# A nanobody against a YolD-like protein, round by round

Our target is a YolD-like family protein from Bacillota: MKEEDRGMKKWAPYKSLIEQGAALNKLRYQKNKIEKPKISNERAEEINSILSFYDNETLAIKYFKDGYLYWIEGKLDKIDPLFKCLEINKHTIAFKDIIEVIKK

Our starting binder is this nanobody: EVQLAESGGGLVEPGGSLRLSCAASGRPISFYVLGWGRQAPGKQRELVATIDPKGIPTYVDSVKGRFTISRDNAKNTVYLQMNSLKPEDTAVYYCNARLLVSRSADNESWGQGTQVTVSS

Folding the sequences together gives this model.
């Protein structure tokens, strides 16, 4: 039997606290995911108006990503109707993932 | 609901030009992103040009410099001027109207399509 098999197998039953903590954090991350929120027609119209007539104002944008909601603030670098996304502070956000937009 | 009707398709030789028109009805188009998509045989429909409410156009790389989208909100019409046509531009062309942030089919409309064939 190879020596590496002995060491690797012994390591597997006695996972370190760091490895156990990482596994628990990954399970919590997956467990805490939500579905993408639906927004009202009123909210959707407000978002559409703000973005369609964007005039270099600072925005706060709430967006959905991989089960979580985030806020990002800044001026838009790009609005791309063809690829249905915008760029803000080096982030690209798909329009379908925008939940709320507030003018600052 | 916006209803869309395309016209101007046809058969053209490589290097030729066509101008597509799309008449919109049901609602004024002033707040809509307007566009043209195309669907070649055996392929999925793809948007190739858009024009936003401010009149700013966007194009895919394959048509830049050859296609020009424009809008006339007073006539409720969007146009696609297609120049330097190539055989790979052969497709059914569809007019599109949508709100910038589309979340459902109710916020996006497509026309019935007009055939463009580029062949020698």
């Amino acid at each position: 039997m190879k020596e590496e098999d002995r060491g690797m197998k012994k390591w597997a039953p006695y996972k370190s606290l760091i490895e156990q903590g990482a596994a628990l954090n990954k399970l919590r991350y997956q467990k805490n995911k939500i579905e993408k929120p639906k927004i009202s027609n009123e909210r959707a119209e407000e978002i559409n108006s703000i973005l369609s007539f964007y005039d270099n104002e600072t925005l706060a944008i709430k967006y959905f990503k991989d089960g979580y909601l985030y806020w990002i603030e800044g001026k838009l670098d790009k609005i791309d109707p063809l690829f249905k996304c915008l760029e803000i502070n080096k982030h690209t956000i798909a329009f379908k993932d925008i939940i709320e937009v507030i003018k600052k | 609901e916006v209803q869309l009707a395309e016209s101007g398709g046809g058969l053209v030789e490589p290097g030729g030009s066509l101008r597509l028109s799309c008449a919109a009805s049901g609602r004024p188009i002033s707040f809509y992103v307007l566009g043209w998509g195309r669907q070649a045989p055996g392929k999925q429909r793809e948007l190739v040009a858009t024009i936003d409410p401010k009149g700013i156009p966007t194009y895919v790389d394959s048509v830049k410099g050859r296609f020009t989208i424009s809008r006339d909100n007073a006539k409720n019409t969007v146009y696609l001027q297609m120049n330097s046509l190539k055989p790979e531009d052969t497709a059914v062309y569809y007019c599109n109207a949508r709100l910038l942030v589309s979340r459902s089919a109710d916020n996006e409309s497509w026309g019935q399509g007009t055939q463009v064939t580029v062949s020698s």

Let's look at the site. On the target, a helical stretch presents A44, I47, N48, L51 and F53, with I39 and F95 nearby. Beside it, strands and loops contribute I79, P81, L82 and K84. The nanobody lays CDR3 against the helix, while CDR2 reaches target F53 and L82.

Every structure and binding outcome we'll see is a prediction from modelled complexes, not a measurement. Numbering runs sequentially along each chain, with no antibody scheme. Each round mutates the best design so far and is compared with it.

## Round 1: V33->T, T50->I, V101->I

We begin in all three nanobody loops. V33 in CDR1 grazes target P81, and T50 in CDR2 rests on target P81 and L82. In CDR3, V101 packs against target I47 and F95, its backbone hydrogen-bonded to N48.

Predicted affinity falls, so we keep the starting design. The variant has no reliable pose, which leaves us no new contacts to read and no way to single out a mutation.

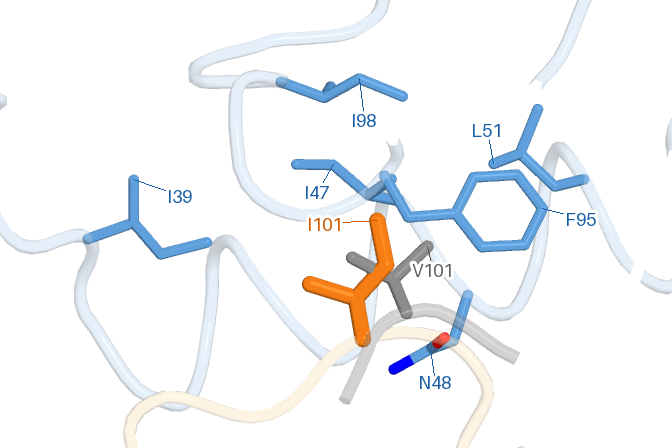
V101->I near target I47, L51 and F95, with the old side chain gray, the new one orange and target residues blue. The close-ups each come from a single predicted structure, whose polar contacts are dashed; the text follows the consensus of the predictions, so the two can differ.

## Round 2: F31->Y, K54->Y, R98->F

Now we put in aromatic rings. Binder F31 and K54 both lean on target F53, and the lysine hydrogen-bonds to the backbone of target Y54. Binder R98 bonds to the target's P81 backbone, close to the like-charged K84.

Again, predicted affinity falls, and the model cannot settle on a pose. Losing the lysine's hydrogen bond is one possible cost.

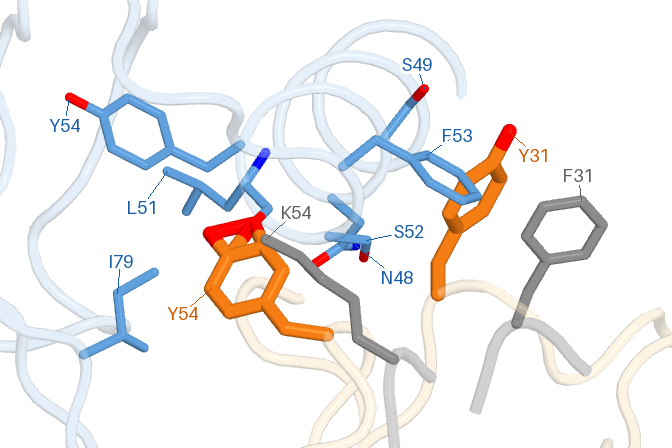
K54->Y and F31->Y around target S52, F53 and Y54.

## Round 3: R98->G, E108->M

Here we remove two CDR3 charges facing target K84. Binder R98 sits against that lysine, while binder E108 forms a salt bridge with it.

The result is a fall in predicted affinity, with no dependable pose. Methionine cannot keep the salt bridge, and glycine may loosen the loop; either could matter.

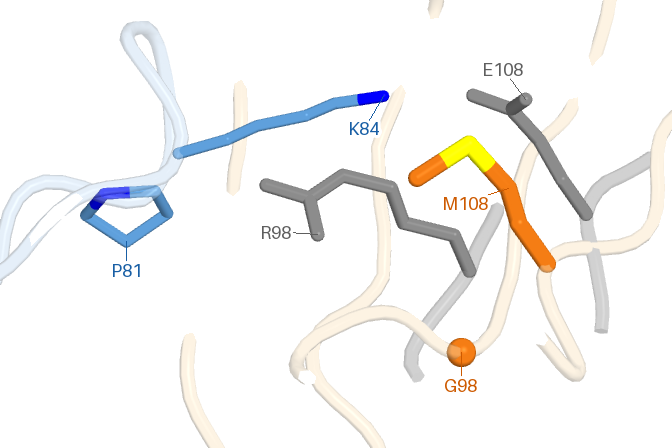
R98->G and E108->M beside target P81 and K84.

## Round 4: K54->V, L99->I

Both replacements branch close to the backbone. Binder K54 reaches target F53 and Y54, and L99 in CDR3 touches target N48.

Predicted affinity falls sharply, and no clear pose emerges. Valine has neither lysine's reach nor its hydrogen-bonding tip, a plausible explanation, though the isoleucine may contribute.

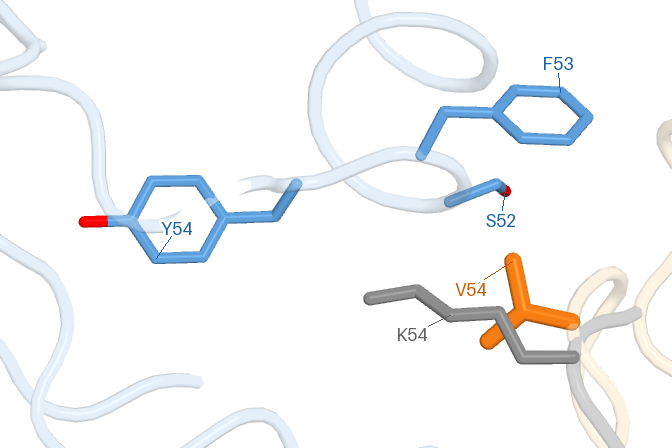
K54->V next to target S52, F53 and Y54.

## Round 5: V33->G, P53->I, R103->Y

Binder V33 skims target P81, and binder P53 lies against target F53. Further along CDR3, R103 packs on target I39 and hydrogen-bonds to the backbone at F95, K96 and I98.

This combination lowers predicted affinity and leaves the pose uncertain. Proline may help shape CDR2, but we cannot separate the three effects. We still hold the starting design.

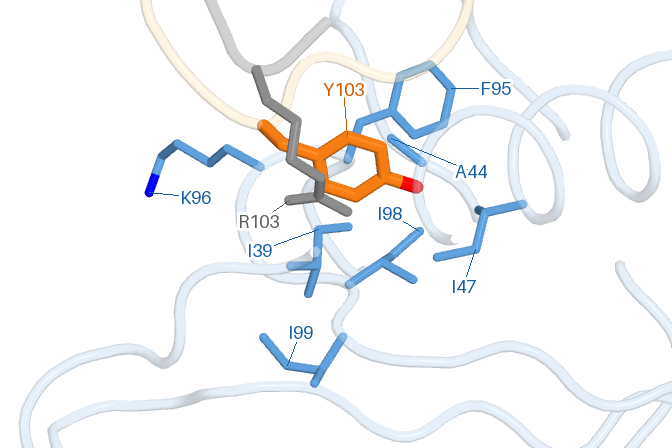
R103->Y among target I39, A44, F95 and I98.

## Round 6: F31->G, V101->I

We take away the ring of binder F31, which rests on target F53. We also add a carbon to binder V101, which sits against target I47 and F95.

Predicted affinity rises, and both mutations carry forward. Binder G31 makes no lasting contact, but I101 keeps its backbone bond and now also packs on target N48 and L51. Binder R103 slips off target I39.

Fuller packing of this hydrophobic patch is a reasonable explanation. Still, the same isoleucine appeared in round 1, so its companions matter.

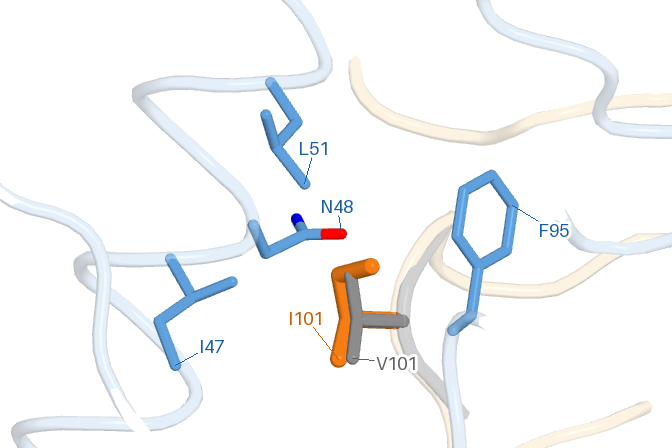
V101->I against target I47, N48, L51 and F95.

## Round 7: L100->E, R103->K

Next door, binder L100 nestles among target L51, I79, P81 and F95, with a backbone bond to N48. Binder R103 bonds to the target backbone at K96 and I98.

We see a steep fall in predicted affinity and no trustworthy pose. Burying a carboxylate among nonpolar side chains is generally costly, so glutamate is the likelier cause.

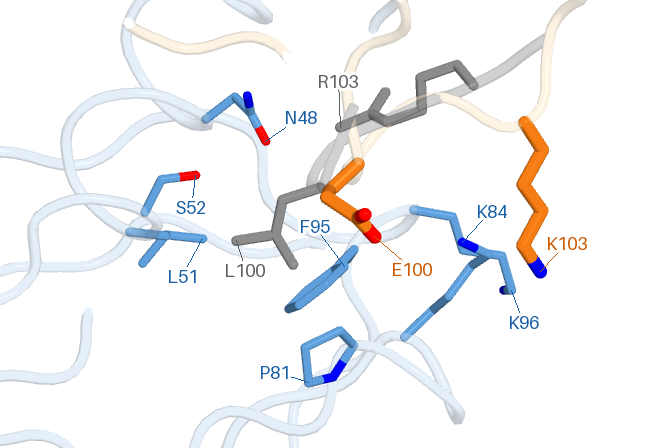
L100->E and R103->K near target L51, P81, F95 and K96.

## Round 8: T50->I, L100->Q

This time we put a neutral amide in binder L100's hydrophobic pocket and enlarge binder T50, which touches target L82.

Predicted affinity falls a long way, with the pose unresolved. If position 100 is responsible, charge is only part of the story: an amide also gives up water when buried.

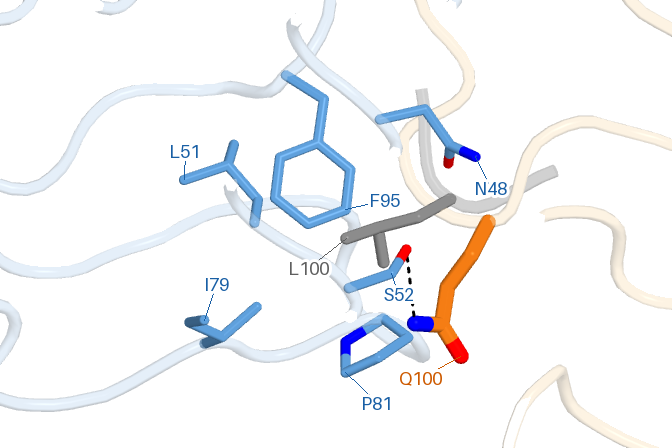
L100->Q by target L51, I79, P81 and F95.

## Round 9: P53->Y, L100->P

Here one proline leaves and another arrives. Binder P53 contacts target F53, and binder L100 fills the pocket beside target L51 and F95.

The fall in predicted affinity is large, and no pose is convincing. Proline is shorter than leucine and restricts the backbone, so it probably fills the pocket poorly. The tyrosine may also disturb CDR2.

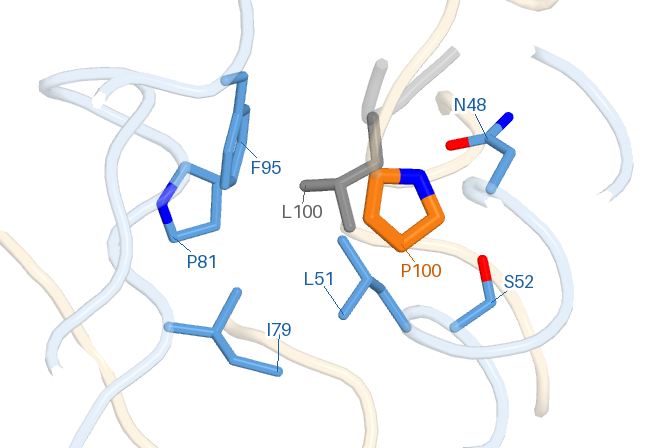
L100->P facing target N48, L51, P81 and F95.

## Round 10: Y32->L, T58->N, N107->D

Of these nanobody residues, only T58 in CDR2 has a steady contact, with target L82. Y32 in CDR1 and N107 in CDR3 have none.

Predicted affinity rises, making this the best design so far. Binder N58 lightly brushes the target from K78 to L82, L32 and D107 still make no steady contact, and R103 returns to target I39. The contacts don't really explain the gain.

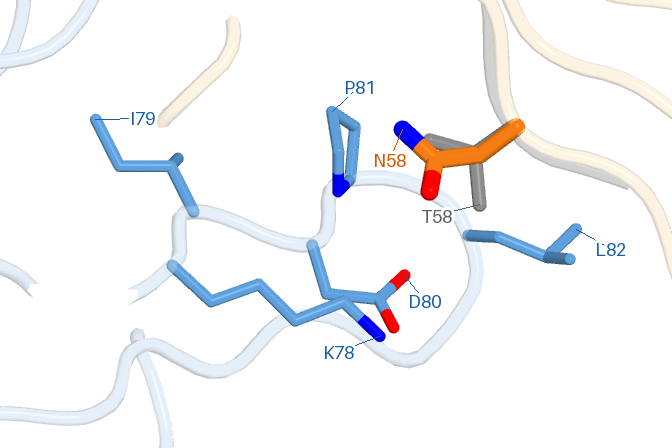
T58->N alongside target K78, I79, D80, P81 and L82.

## Round 11: K54->F, N58->L

We make CDR2 more hydrophobic. Its K54 packs on target F53 and bonds to the backbone of target Y54, while its N58 skims the stretch around target D80.

Predicted affinity falls heavily, and we get no reliable pose. Tyrosine, valine and phenylalanine at binder position 54 have now all accompanied losses, suggesting that lysine's long, charged side chain is useful.

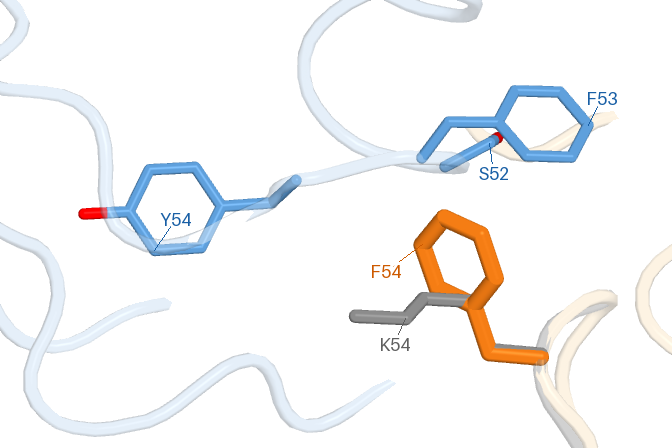
K54->F near target F53 and Y54, with the variant laid onto the earlier design's pose.

## Round 12: N58->S, R98->A, S102->R

We shorten binder N58, which grazes the target around L82, and move a positive charge along CDR3. Binder R98 bonds to the target's P81 backbone near K84; binder S102 has no steady partner.

Down goes predicted affinity. Binder S58 packs on target L82 and A98 makes no steady contact, while R102 lands near target K84. Binder P53, L99 and L100 lose target F53, N48 and S52, respectively. We may simply have relocated a charge repulsion while giving up packing.

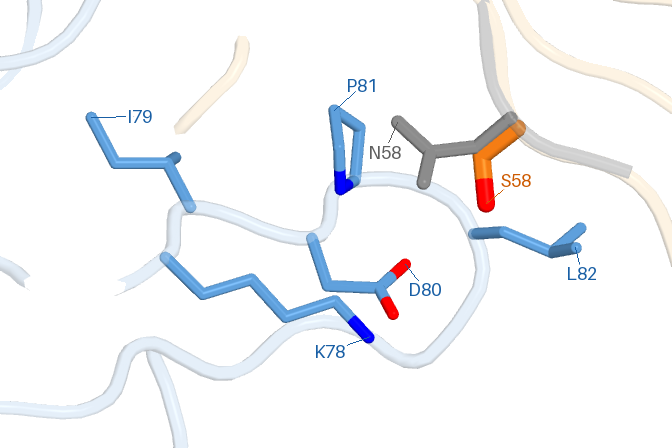
N58->S beside target D80, P81 and L82.

## Round 13: P53->Y, I101->Q

Binder P53 sits on target F53, and binder I101 covers target I47, N48, L51 and F95. We enlarge the first and make the second polar.

Predicted affinity falls sharply, and the pose shifts. Binder Y53 meets target S52 and P81 instead. Binder Q101 bonds to the target's A44 backbone but loses L51 and its own backbone bond to N48.

Binder R27 gains a salt bridge to target E45, yet CDR2 loses its bond to target Y54, and binder T50 and V60 leave target L82. The new polar contacts apparently cannot repay those losses.

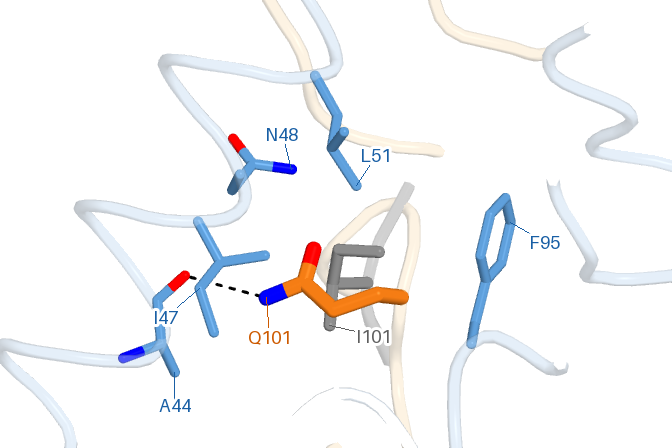
I101->Q among target A44, I47, N48, L51 and F95.

## Round 14: T50->I, Y59->M

Both CDR2 residues face target L82: T50 packs against it, and Y59 only brushes it.

Predicted affinity falls. Binder I50 retains that contact, but M59 does not, and neither does the framework's V60. Binder P53 slides from target F53 to S52, and I101 loses target L51, although R27 pairs with target E45. The mutations seem to unsettle neighbouring contacts.

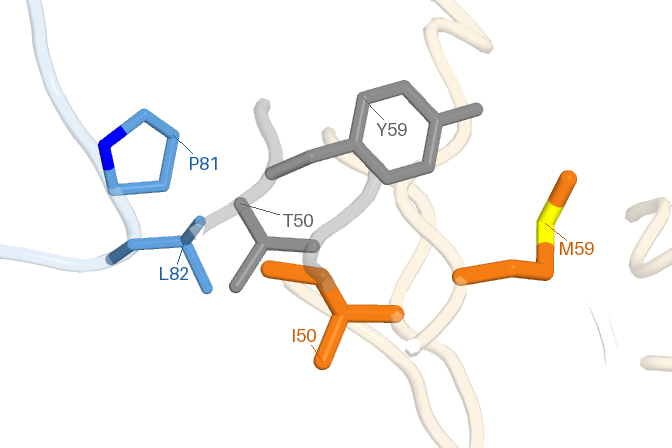
T50->I and Y59->M near target P81 and L82.

## Round 15: T50->S, L100->W

Now we shrink binder T50, on target L82, and enlarge binder L100, which touches target L51, S52, I79, P81 and F95.

These mutations bring a fall in predicted affinity. Binder S50 touches target P81 and L82, while W100 keeps leucine's partners and adds a hydrogen bond to target S52. But binder P53 again leaves target F53, and I101 trades target L51 for I98. Tryptophan seems to suit the pocket better than the other replacements did, while perhaps crowding its neighbours.

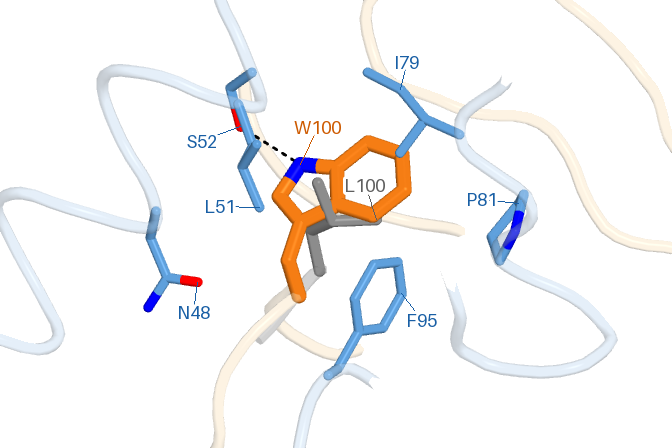
W100 from L100->W, with target L51, S52, I79, P81 and F95.

## Round 16: T50->V, D52->Y, N58->I

We replace three polar CDR2 residues. T50 rests on target L82, D52 grazes target P81, and N58 lightly touches both.

Predicted affinity falls far, with no settled pose. This face may have little room for added hydrophobic bulk, though we can't say which mutation matters most.

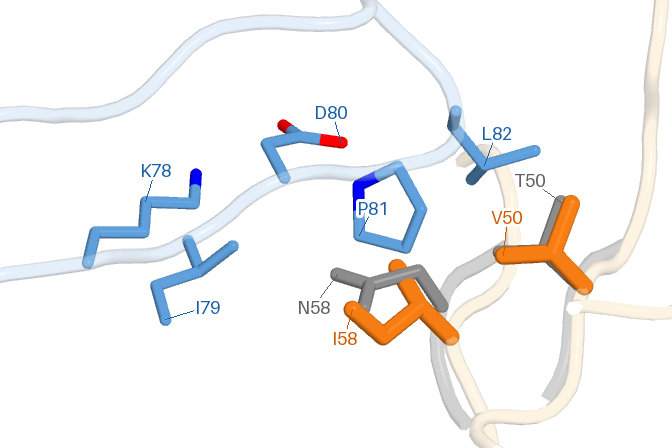
N58->I and T50->V by target D80, P81 and L82.

## Round 17: D52->S, R98->A

We remove a charge of each sign. Binder D52 barely reaches target P81, while binder R98 bonds to that proline's backbone and lies near target K84.

Predicted affinity rises, and we keep both mutations. Neither new residue holds a steady contact, but binder K54 gains a salt bridge to target D55. Binder V60, L99 and L100 lose target L82, N48 and S52, respectively.

Relieving repulsion with target K84 may help. That would fit round 12, where the same alanine came with a new arginine near that lysine. Rounds 2 and 3 show that removing R98 guarantees nothing.

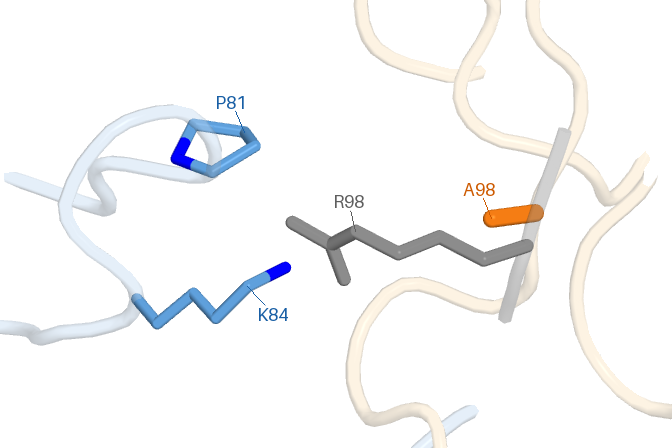
R98->A beside target P81 and K84.

## Round 18: P28->T, S102->I, R103->Y

Binder P28 in CDR1 and S102 in CDR3 have no steady contacts. Binder R103 now packs on target A44 and hydrogen-bonds to target N41 and the I39 backbone.

We get a rise in predicted affinity, so these mutations stay. Binder Y103 packs on target I39 and A44, I102 grazes target K84, and T28 has no steady partner. Binder L100 loses its backbone bond to target N48. The ring may suit this nonpolar surface, but it also appeared in round 5, with different companions and the opposite outcome.

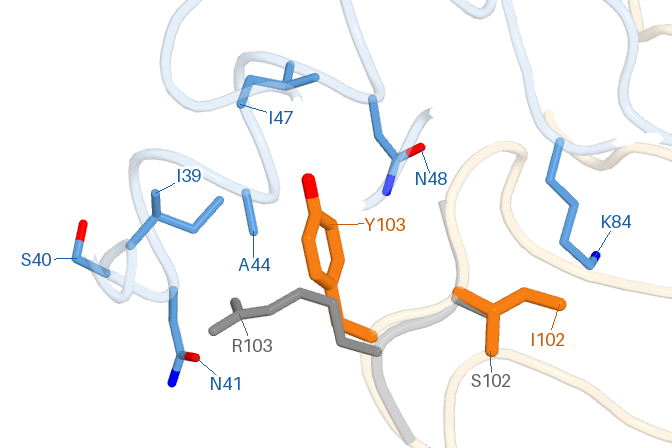
R103->Y and S102->I with target I39, N41, A44 and K84.

## What this target wants from a binder

Round 18 gives us the best design overall, with a confidently modelled interface and predicted affinity far above the start: EVQLAESGGGLVEPGGSLRLSCAASGRTISGLVLGWGRQAPGKQRELVATISPKGIPNYVDSVKGRFTISRDNAKNTVYLQMNSLKPEDTAVYYCNAALLIIYSADDESWGQGTQVTVSS

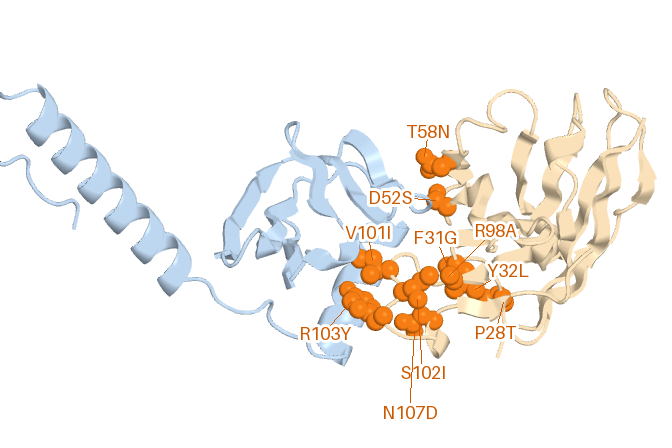
The whole final complex, with the target pale blue, the binder pale orange and side chains that differ from the start as orange spheres.

Because mutations always came in groups, our lessons are inferences. In CDR3, the predictions favor well-fitted hydrophobic side chains. Binder L100 occupies the pocket of target L51, I79, P81 and F95. Binder I101 packs on target F95 with a backbone bond to N48, and Y103 covers target I39 and A44.

In CDR2, they favor keeping P53 against target F53, along with K54, which packs on the same ring, bonds to the target's Y54 backbone and pairs with target D55. Around target P81 and L82, they favor modest side chains: binder V33, T50, N58 and V60.

They disfavor polar residues at binder positions 100 and 101, proline or tryptophan at 100, and replacing T50, P53 or K54. More tentatively, they suggest keeping positive charge away from target K84 and avoiding extra hydrophobic bulk in CDR2.